# Mutating a minibinder against a 4Fe-4S dicluster protein

The target is the 4Fe-4S dicluster domain-containing protein of *Ellagibacter isourolithinifaciens*.

Target sequence: MTGKAMLLDYQWCTGCHSCEVACQMEHGYKDGRSGVVVSTIGPWDLDDGMWQYDNVVNFTNLCDFCAGRAALGKGPSCVQHCQANALKFGDPLELAVEAASGHKKLLIVP

Starting binder: QSSARKKLMELILSLVEKKLNDDDANSRLYIFVDIHLVSSSGLSKIIIDAKIIRYRRNDDGDDVVVYIHYFHSEIIIN

Predicted complex (target, then binder):
């Protein structure tokens, strides 16, 4: 158990892919592989006239949550390079409380 | 209204605590939460949606969905 979680405020994610590039540069991945992946949900109509068009961030098995950066006292590269400040990395229970009260939150507990 | 949000909070915390106590490194917990206001035809309501998904990675590296739970509540505001 890593004892950490990621929280995405996907209301603010622009889908810019900076997190993917940051991950690739940090770890030297090639051929389009990454520990971070941005996916688009929609656009499409939902019930009640609602519309969905969102970007979300997920983490592949290549992701080690930047253990090397943590050893230097740094947070994950994808978190640091998210210009929208849509990603948080931290205590799972604290992030769960934040997710439970929010709009368009995605909590990932690895 | 307050009860529905409390129920969601208790559910999410319980699931996160269970995941943290799980020794299975191949299991991941995903929780989507969307709490928002909708106004239509002179009525306003708060919609509380959550989707809880647990994945487990098999020996071939494929993700297998182990569990899906939906939480939905609507609170009418006068």

Every structure and binding outcome here is computed, not measured.

## Tryptophan in place of Leu8, methionine in place of Arg28, tyrosine in place of Phe32

Problem: In the starting binder, our incumbent, Leu8 grazes target Ala100. Arg28 hydrogen-bonds to the backbone of target Phe59 and Thr60, and Phe32 lies against target Tyr10 and Leu106. Does this variant gain or lose affinity?

Solution: It loses predicted affinity. Trp8 engages target Ala100, but Met28 forfeits the hydrogen bonds and Tyr32 leaves target Tyr10. Methionine's inability to donate those bonds may contribute, although no mutation is isolated.

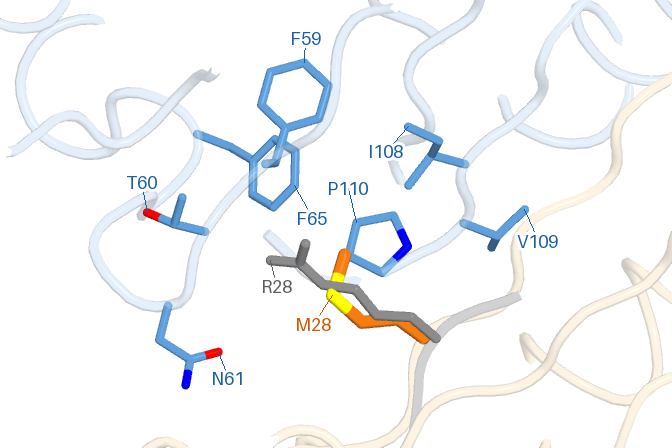
Methionine (new, orange) in place of Arg28 (old, gray), near target Phe59, Thr60 and Pro110 (blue). Throughout, dashed lines are the polar contacts of just the one model drawn; the text goes by what most predictions agree on, which may be fewer bonds.

## Proline in place of Ile76

Problem: Ile76, in the binder's third strand, has no lasting target contact. Can the proline variant out-bind the incumbent?

Solution: No, the prediction is a tie. Proline often disrupts strands, but it too stays off the target and seems tolerated here.

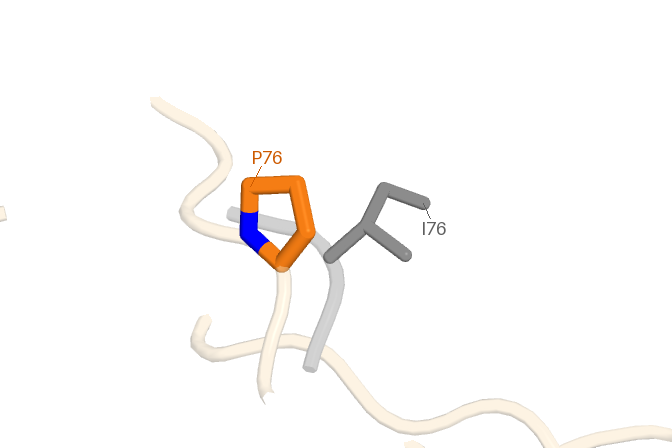
Proline in place of Ile76, with no target residue nearby.

## Glutamate in place of Asn21

Problem: Asn21, in the binder's first helix, makes no steady target contact. In the model, does glutamate tighten or loosen the complex?

Solution: Neither. The added charge finds no stable target partner, which probably explains the tie.

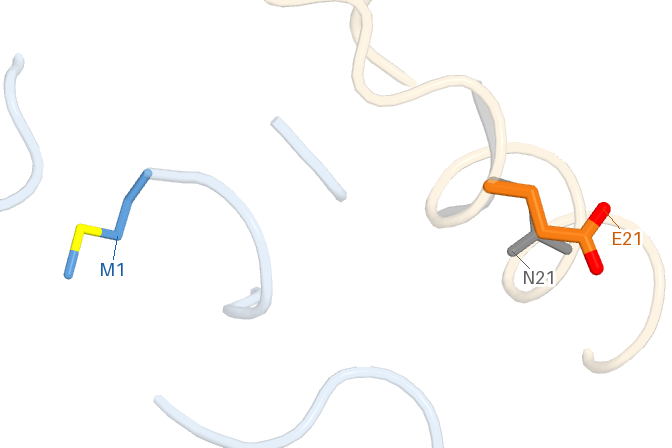
Glutamate in place of Asn21, near target Met1.

## Methionine in place of Tyr30

Problem: Tyr30, in the binder's first strand, hydrogen-bonds to target Asn58 and rests against target Leu106 and Ile108. Should methionine be avoided?

Solution: Yes, predicted binding drops. Met30 still touches target Asn58 and Leu106, but loses the hydrogen bond and target Ile108. This partly polar patch apparently suits a hydroxyl-bearing ring.

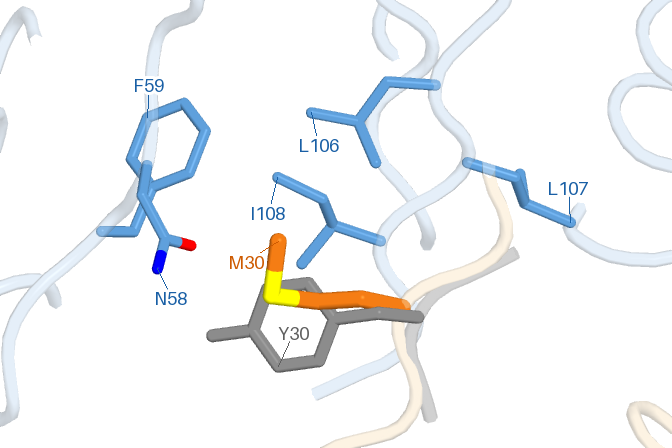
Methionine in place of Tyr30, near target Asn58, Leu106 and Ile108.

## Threonine in place of Asp34

Problem: The binder's Asp34 hydrogen-bonds to target His103 and the backbone of target Lys104. Describe threonine's predicted effect on binding.

Solution: Decline. The fall is large, and no reliable pose emerges. Neutral, branched threonine probably cannot reproduce the carboxylate's hydrogen bonding.

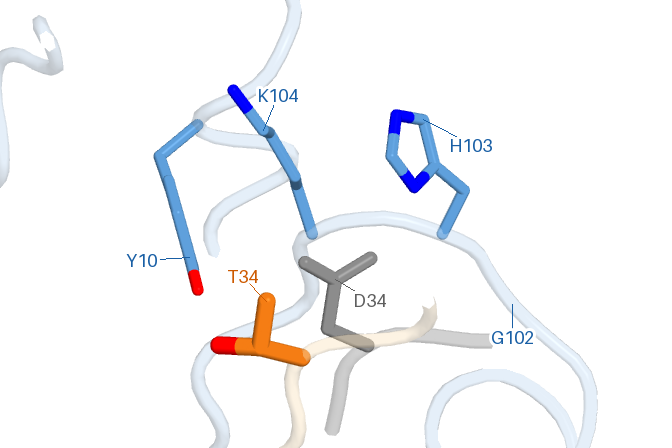
Threonine in place of Asp34, overlaid on the incumbent's pose near target His103 and Lys104.

## Phenylalanine in place of Leu29, tryptophan in place of Phe32, valine in place of Ile35

Problem: The binder's Leu29 and Ile35 pair backbones with target Val109 and Gly102 respectively, while its Phe32 touches target Tyr10 and Leu106. Is this variant a poorer binder than the incumbent?

Solution: Yes, it is predicted to be far poorer, and its placement is uncertain. The larger rings may crowd the paired strands, but the mutations' effects cannot be separated.

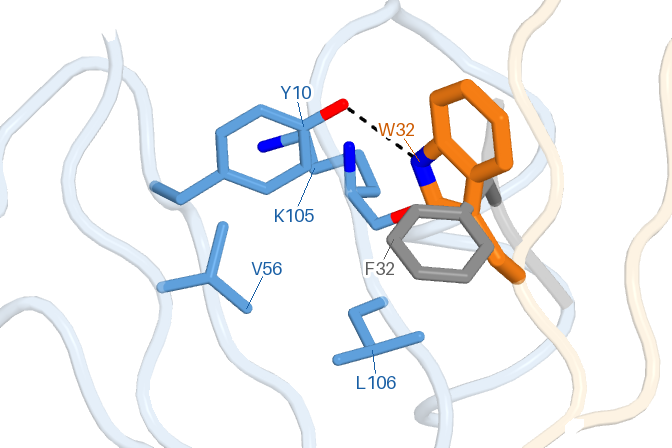
Tryptophan in place of Phe32, near target Tyr10 and Leu106.

## Arginine in place of Lys19, valine in place of Leu20, leucine in place of Val33

Problem: On the binder, Lys19 hydrogen-bonds to the backbone of target Pro110, Leu20 meets target Pro92, and Val33 nestles against target Ala99 and Ala100. Does this variant gain or lose affinity?

Solution: Predicted affinity falls sharply, leaving no trustworthy pose. The mutations look conservative, so shape may matter closely: leucine, for example, could overfill the space beside the target's alanines.

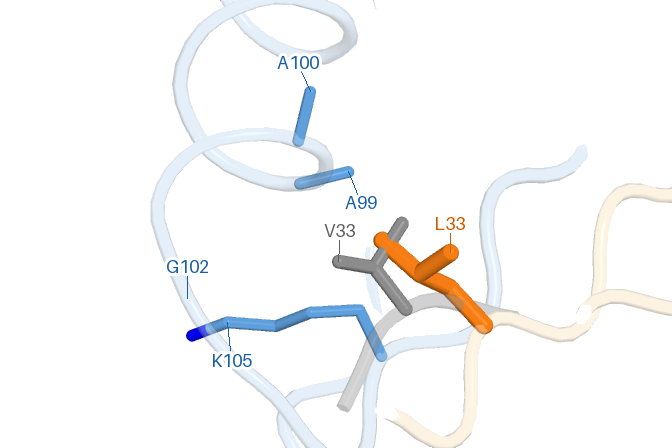
Leucine in place of Val33, near target Ala99 and Ala100.

## Methionine in place of Leu8, tryptophan in place of Leu13, alanine in place of Phe32

Problem: The binder's Leu8 and Leu13 only brush the target's helix, while its Phe32 contacts target Tyr10 and Leu106. Can this variant out-bind the incumbent?

Solution: No, it is predicted to fall far short. Without a dependable pose, crowding by tryptophan and a gap left by alanine remain guesses.

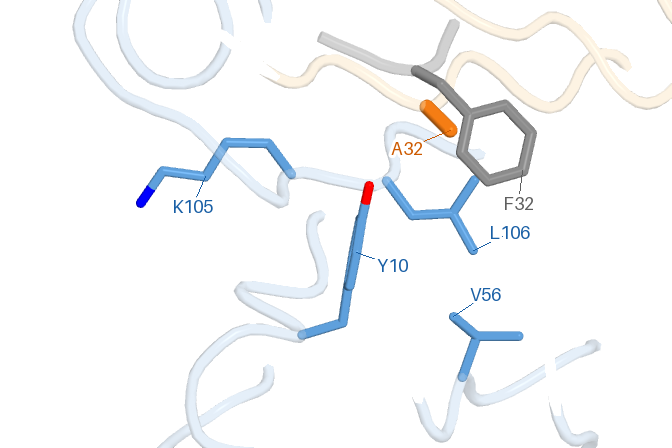
Alanine in place of Phe32, near target Tyr10 and Leu106.

## Leucine in place of Lys51

Problem: Lys51, in the binder's second strand, has no lasting target contact. In the model, does leucine tighten or loosen the complex?

Solution: It tightens the modelled complex, and this variant becomes the incumbent. Contacts do not explain why: Leu51 stays off the target, and binder Asp34 even releases target Lys104. Perhaps leucine stabilizes the binder's own fold.

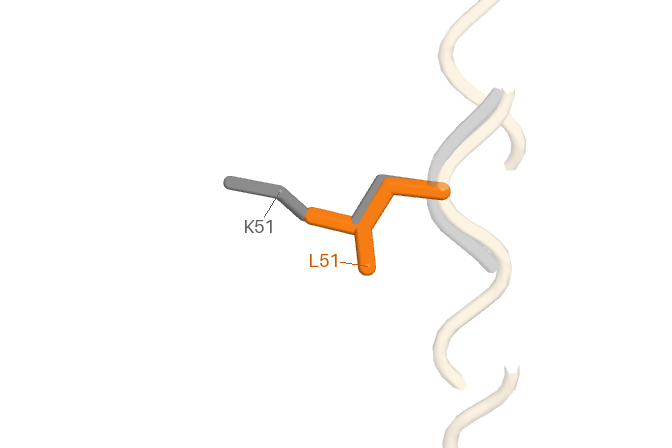
Leucine in place of Lys51, with no target residue nearby.

## Phenylalanine in place of Leu8, asparagine in place of Lys19, leucine in place of Phe32

Problem: On the binder, Leu8 skims target Ala100, Lys19 bonds to the backbone of target Pro110, and Phe32 meets target Tyr10 and Leu106. Should these mutations be avoided?

Solution: Together, yes: predicted binding drops steeply. Phe8 settles against target Ala100 and Leu32 keeps the old partners, but Asn19 loses the hydrogen bond. Asparagine's shorter reach may be partly responsible.

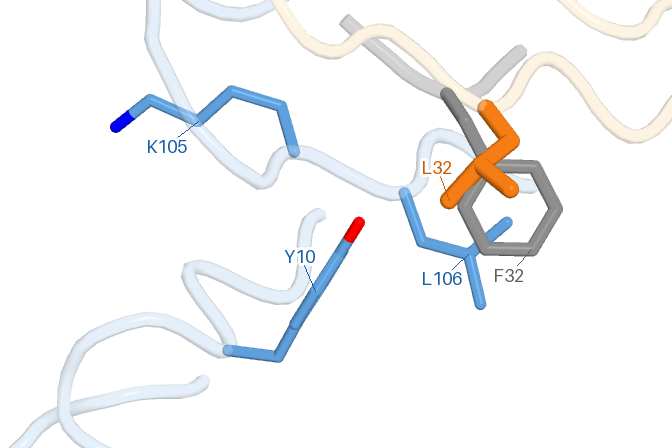
Leucine in place of Phe32, near target Tyr10 and Leu106.

## Serine in place of Asp22

Problem: Asp22, in the binder's first helix, makes no steady target contact. What verdict describes serine's predicted effect on binding?

Solution: Decline, and a large one. Ser22 also stays clear of the target, so direct contacts offer no explanation. Elsewhere, binder Phe32 leaves target Tyr10 amid other shifts, suggesting that aspartate helps position the first strand.

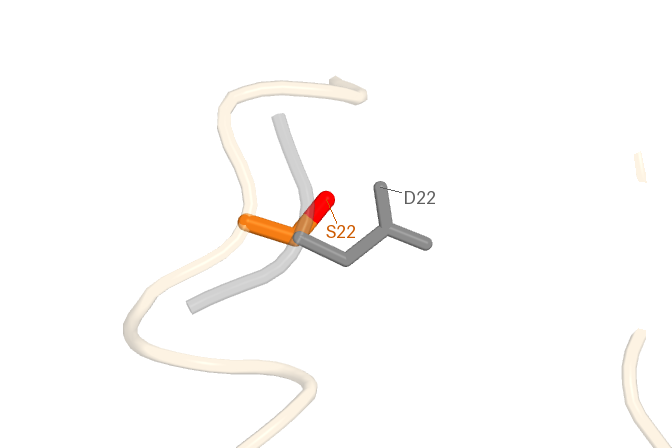
Serine in place of Asp22, with no target residue nearby.

## Arginine in place of His36

Problem: The binder's His36 lightly touches target His103. Is the arginine variant a poorer binder than the incumbent?

Solution: No, it is predicted to be equivalent, and the incumbent stays. Arg36 leans on target His103 and forms a salt bridge with target Asp48. The cost of stripping water from those charges may cancel their attraction.

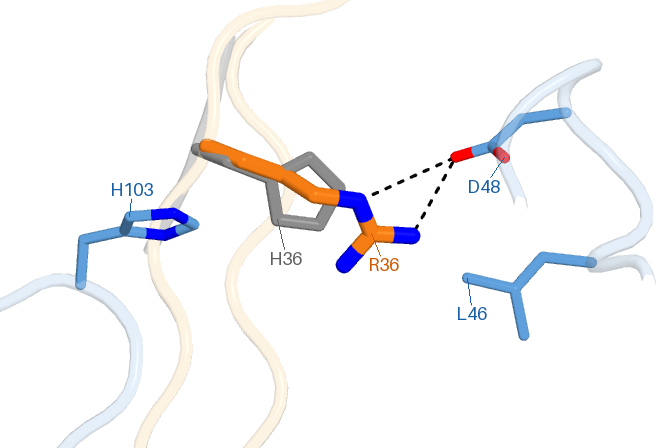
Arginine in place of His36, near target Leu46, Asp48 and His103.

## Histidine in place of Ile35

Problem: The binder's Ile35 touches target Ser101 and pairs backbones with target Gly102. Does the histidine variant gain or lose affinity?

Solution: Neither; predicted affinity is conserved, and isoleucine stays. His35 keeps those contacts and adds hydrogen bonds to target Ala100, Gly102 and His103, which may merely replace bonds to water.

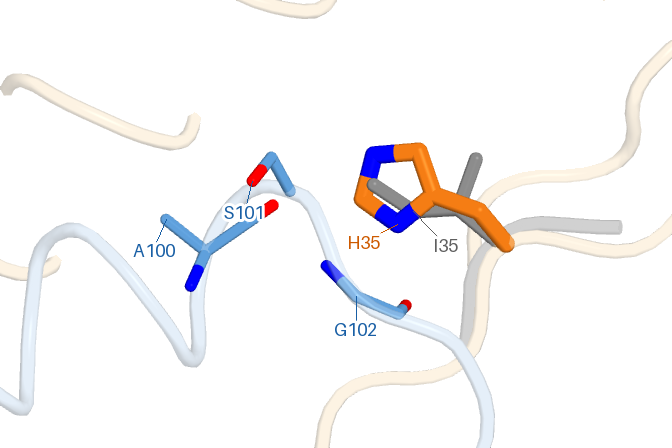
Histidine in place of Ile35, near target Ala100, Ser101 and Gly102.

## Glutamate in place of Arg5, valine in place of Ile12, arginine in place of His36

Problem: On the binder, Arg5 has no steady target partner, Ile12 rests on target Ala100, and His36 grazes target His103. Can this variant out-bind the incumbent?

Solution: Yes, the model predicts it can, making it the new incumbent. Val12 contacts target Ala96 and Ala100, and binder Val16 also reaches target Ala96. Glu5 stays free, while Arg36 only brushes the target. Smaller valine may let the helices nest more closely, but no variant tests it alone; arginine alone is neutral.

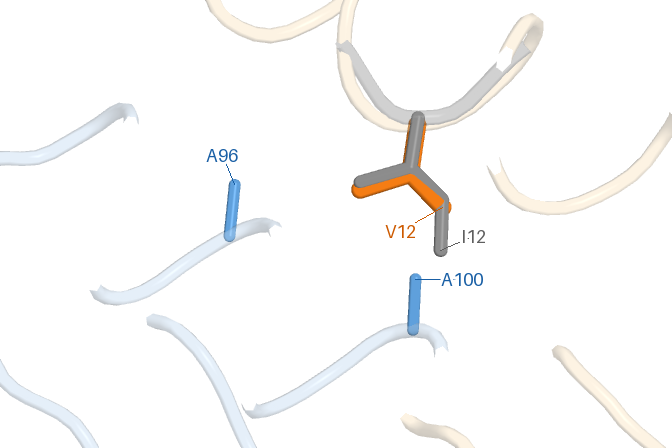
Valine in place of Ile12, near target Ala96 and Ala100.

## Glutamine in place of Arg28, aspartate in place of Leu29, valine in place of Ile35

Problem: On the binder, Arg28 bonds to the backbone of target Phe59 and Thr60, Leu29 covers target Val109, and Ile35 touches target Ser101. Do these mutations tighten or loosen the modelled complex?

Solution: They loosen it in the model. Backbone pairing survives and Val35 retains its contacts, but Gln28 loses arginine's hydrogen bonds and Asp29 stops packing against target Val109. Shorter reach and a charge beside a hydrophobic group are both plausible causes.

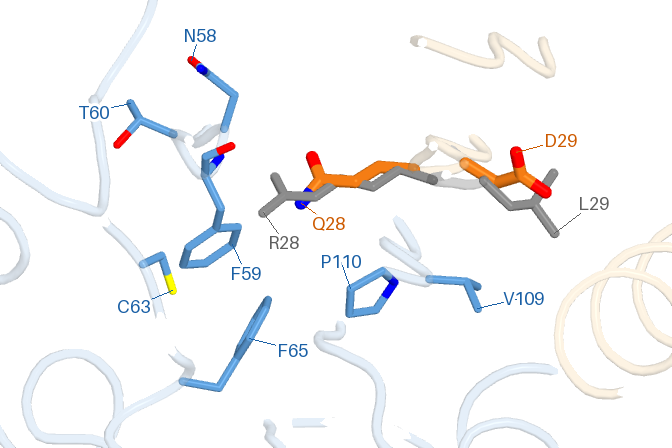
Glutamine in place of Arg28 and aspartate in place of Leu29, near target Phe59, Thr60 and Val109.

## Arginine in place of Lys6

Problem: Lys6, in the binder's first helix, has no lasting target contact. Should arginine be avoided?

Solution: Not necessarily; it is predicted to be neutral. Arg6 preserves the charge and remains off the interface, so presumably little changes.

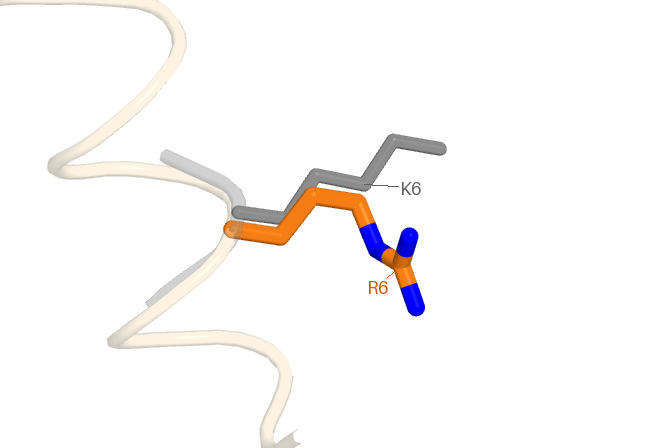
Arginine in place of Lys6, with no target residue nearby.

## Alanine in place of Ser73

Problem: Ser73, in the binder's third strand, makes no steady target contact. Give alanine's predicted binding consequence.

Solution: None. Ala73 likewise stays away from the target, and the hydroxyl appears dispensable.

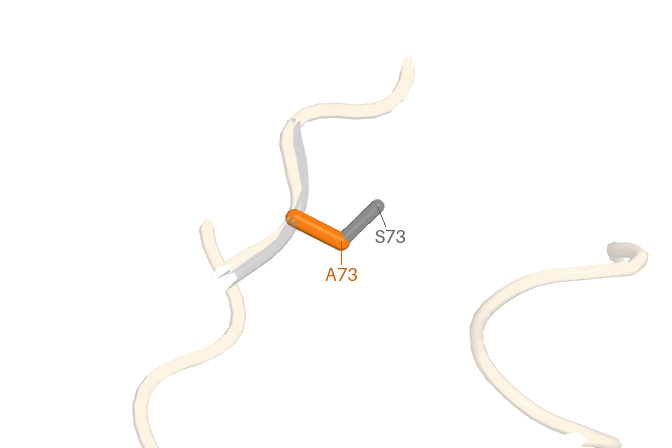
Alanine in place of Ser73, with no target residue nearby.

## What the target wants

The best design, predicted to out-bind the start, carries leucine in place of Lys51, glutamate in place of Arg5, valine in place of Ile12 and arginine in place of His36.

Final binder: QSSAEKKLMELVLSLVEKKLNDDDANSRLYIFVDIRLVSSSGLSKIIIDALIIRYRRNDDGDDVVVYIHYFHSEIIIN

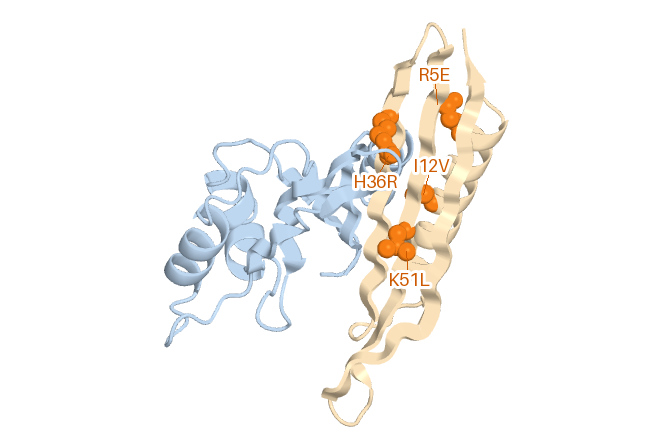
The final complex, with the target pale blue, the binder pale orange and mutated side chains as orange spheres.

The predictions favor a binder strand paired with the target from Gly102 to Val109. Along that binder strand, the clearest preferences are a hydroxyl-bearing ring at Tyr30 and a carboxylate at Asp34. Combined mutations suggest keeping a long hydrogen-bond donor at Arg28 and hydrophobic groups of the present size at Leu29, Phe32 and Val33. Position 35 accepts isoleucine or histidine.

On the binder's helix, the favored design sets nonpolar Met9, Val12, Val16 and Leu20 against the target's helix, with long Lys19 reaching the backbone of target Pro110. Away from the interface, the predictions favor Asp22 and Leu51 in the binder. They count against removing the strand's polar anchors or resizing several interface side chains at once, and they give no assurance that an extra salt bridge or hydrogen bond will help.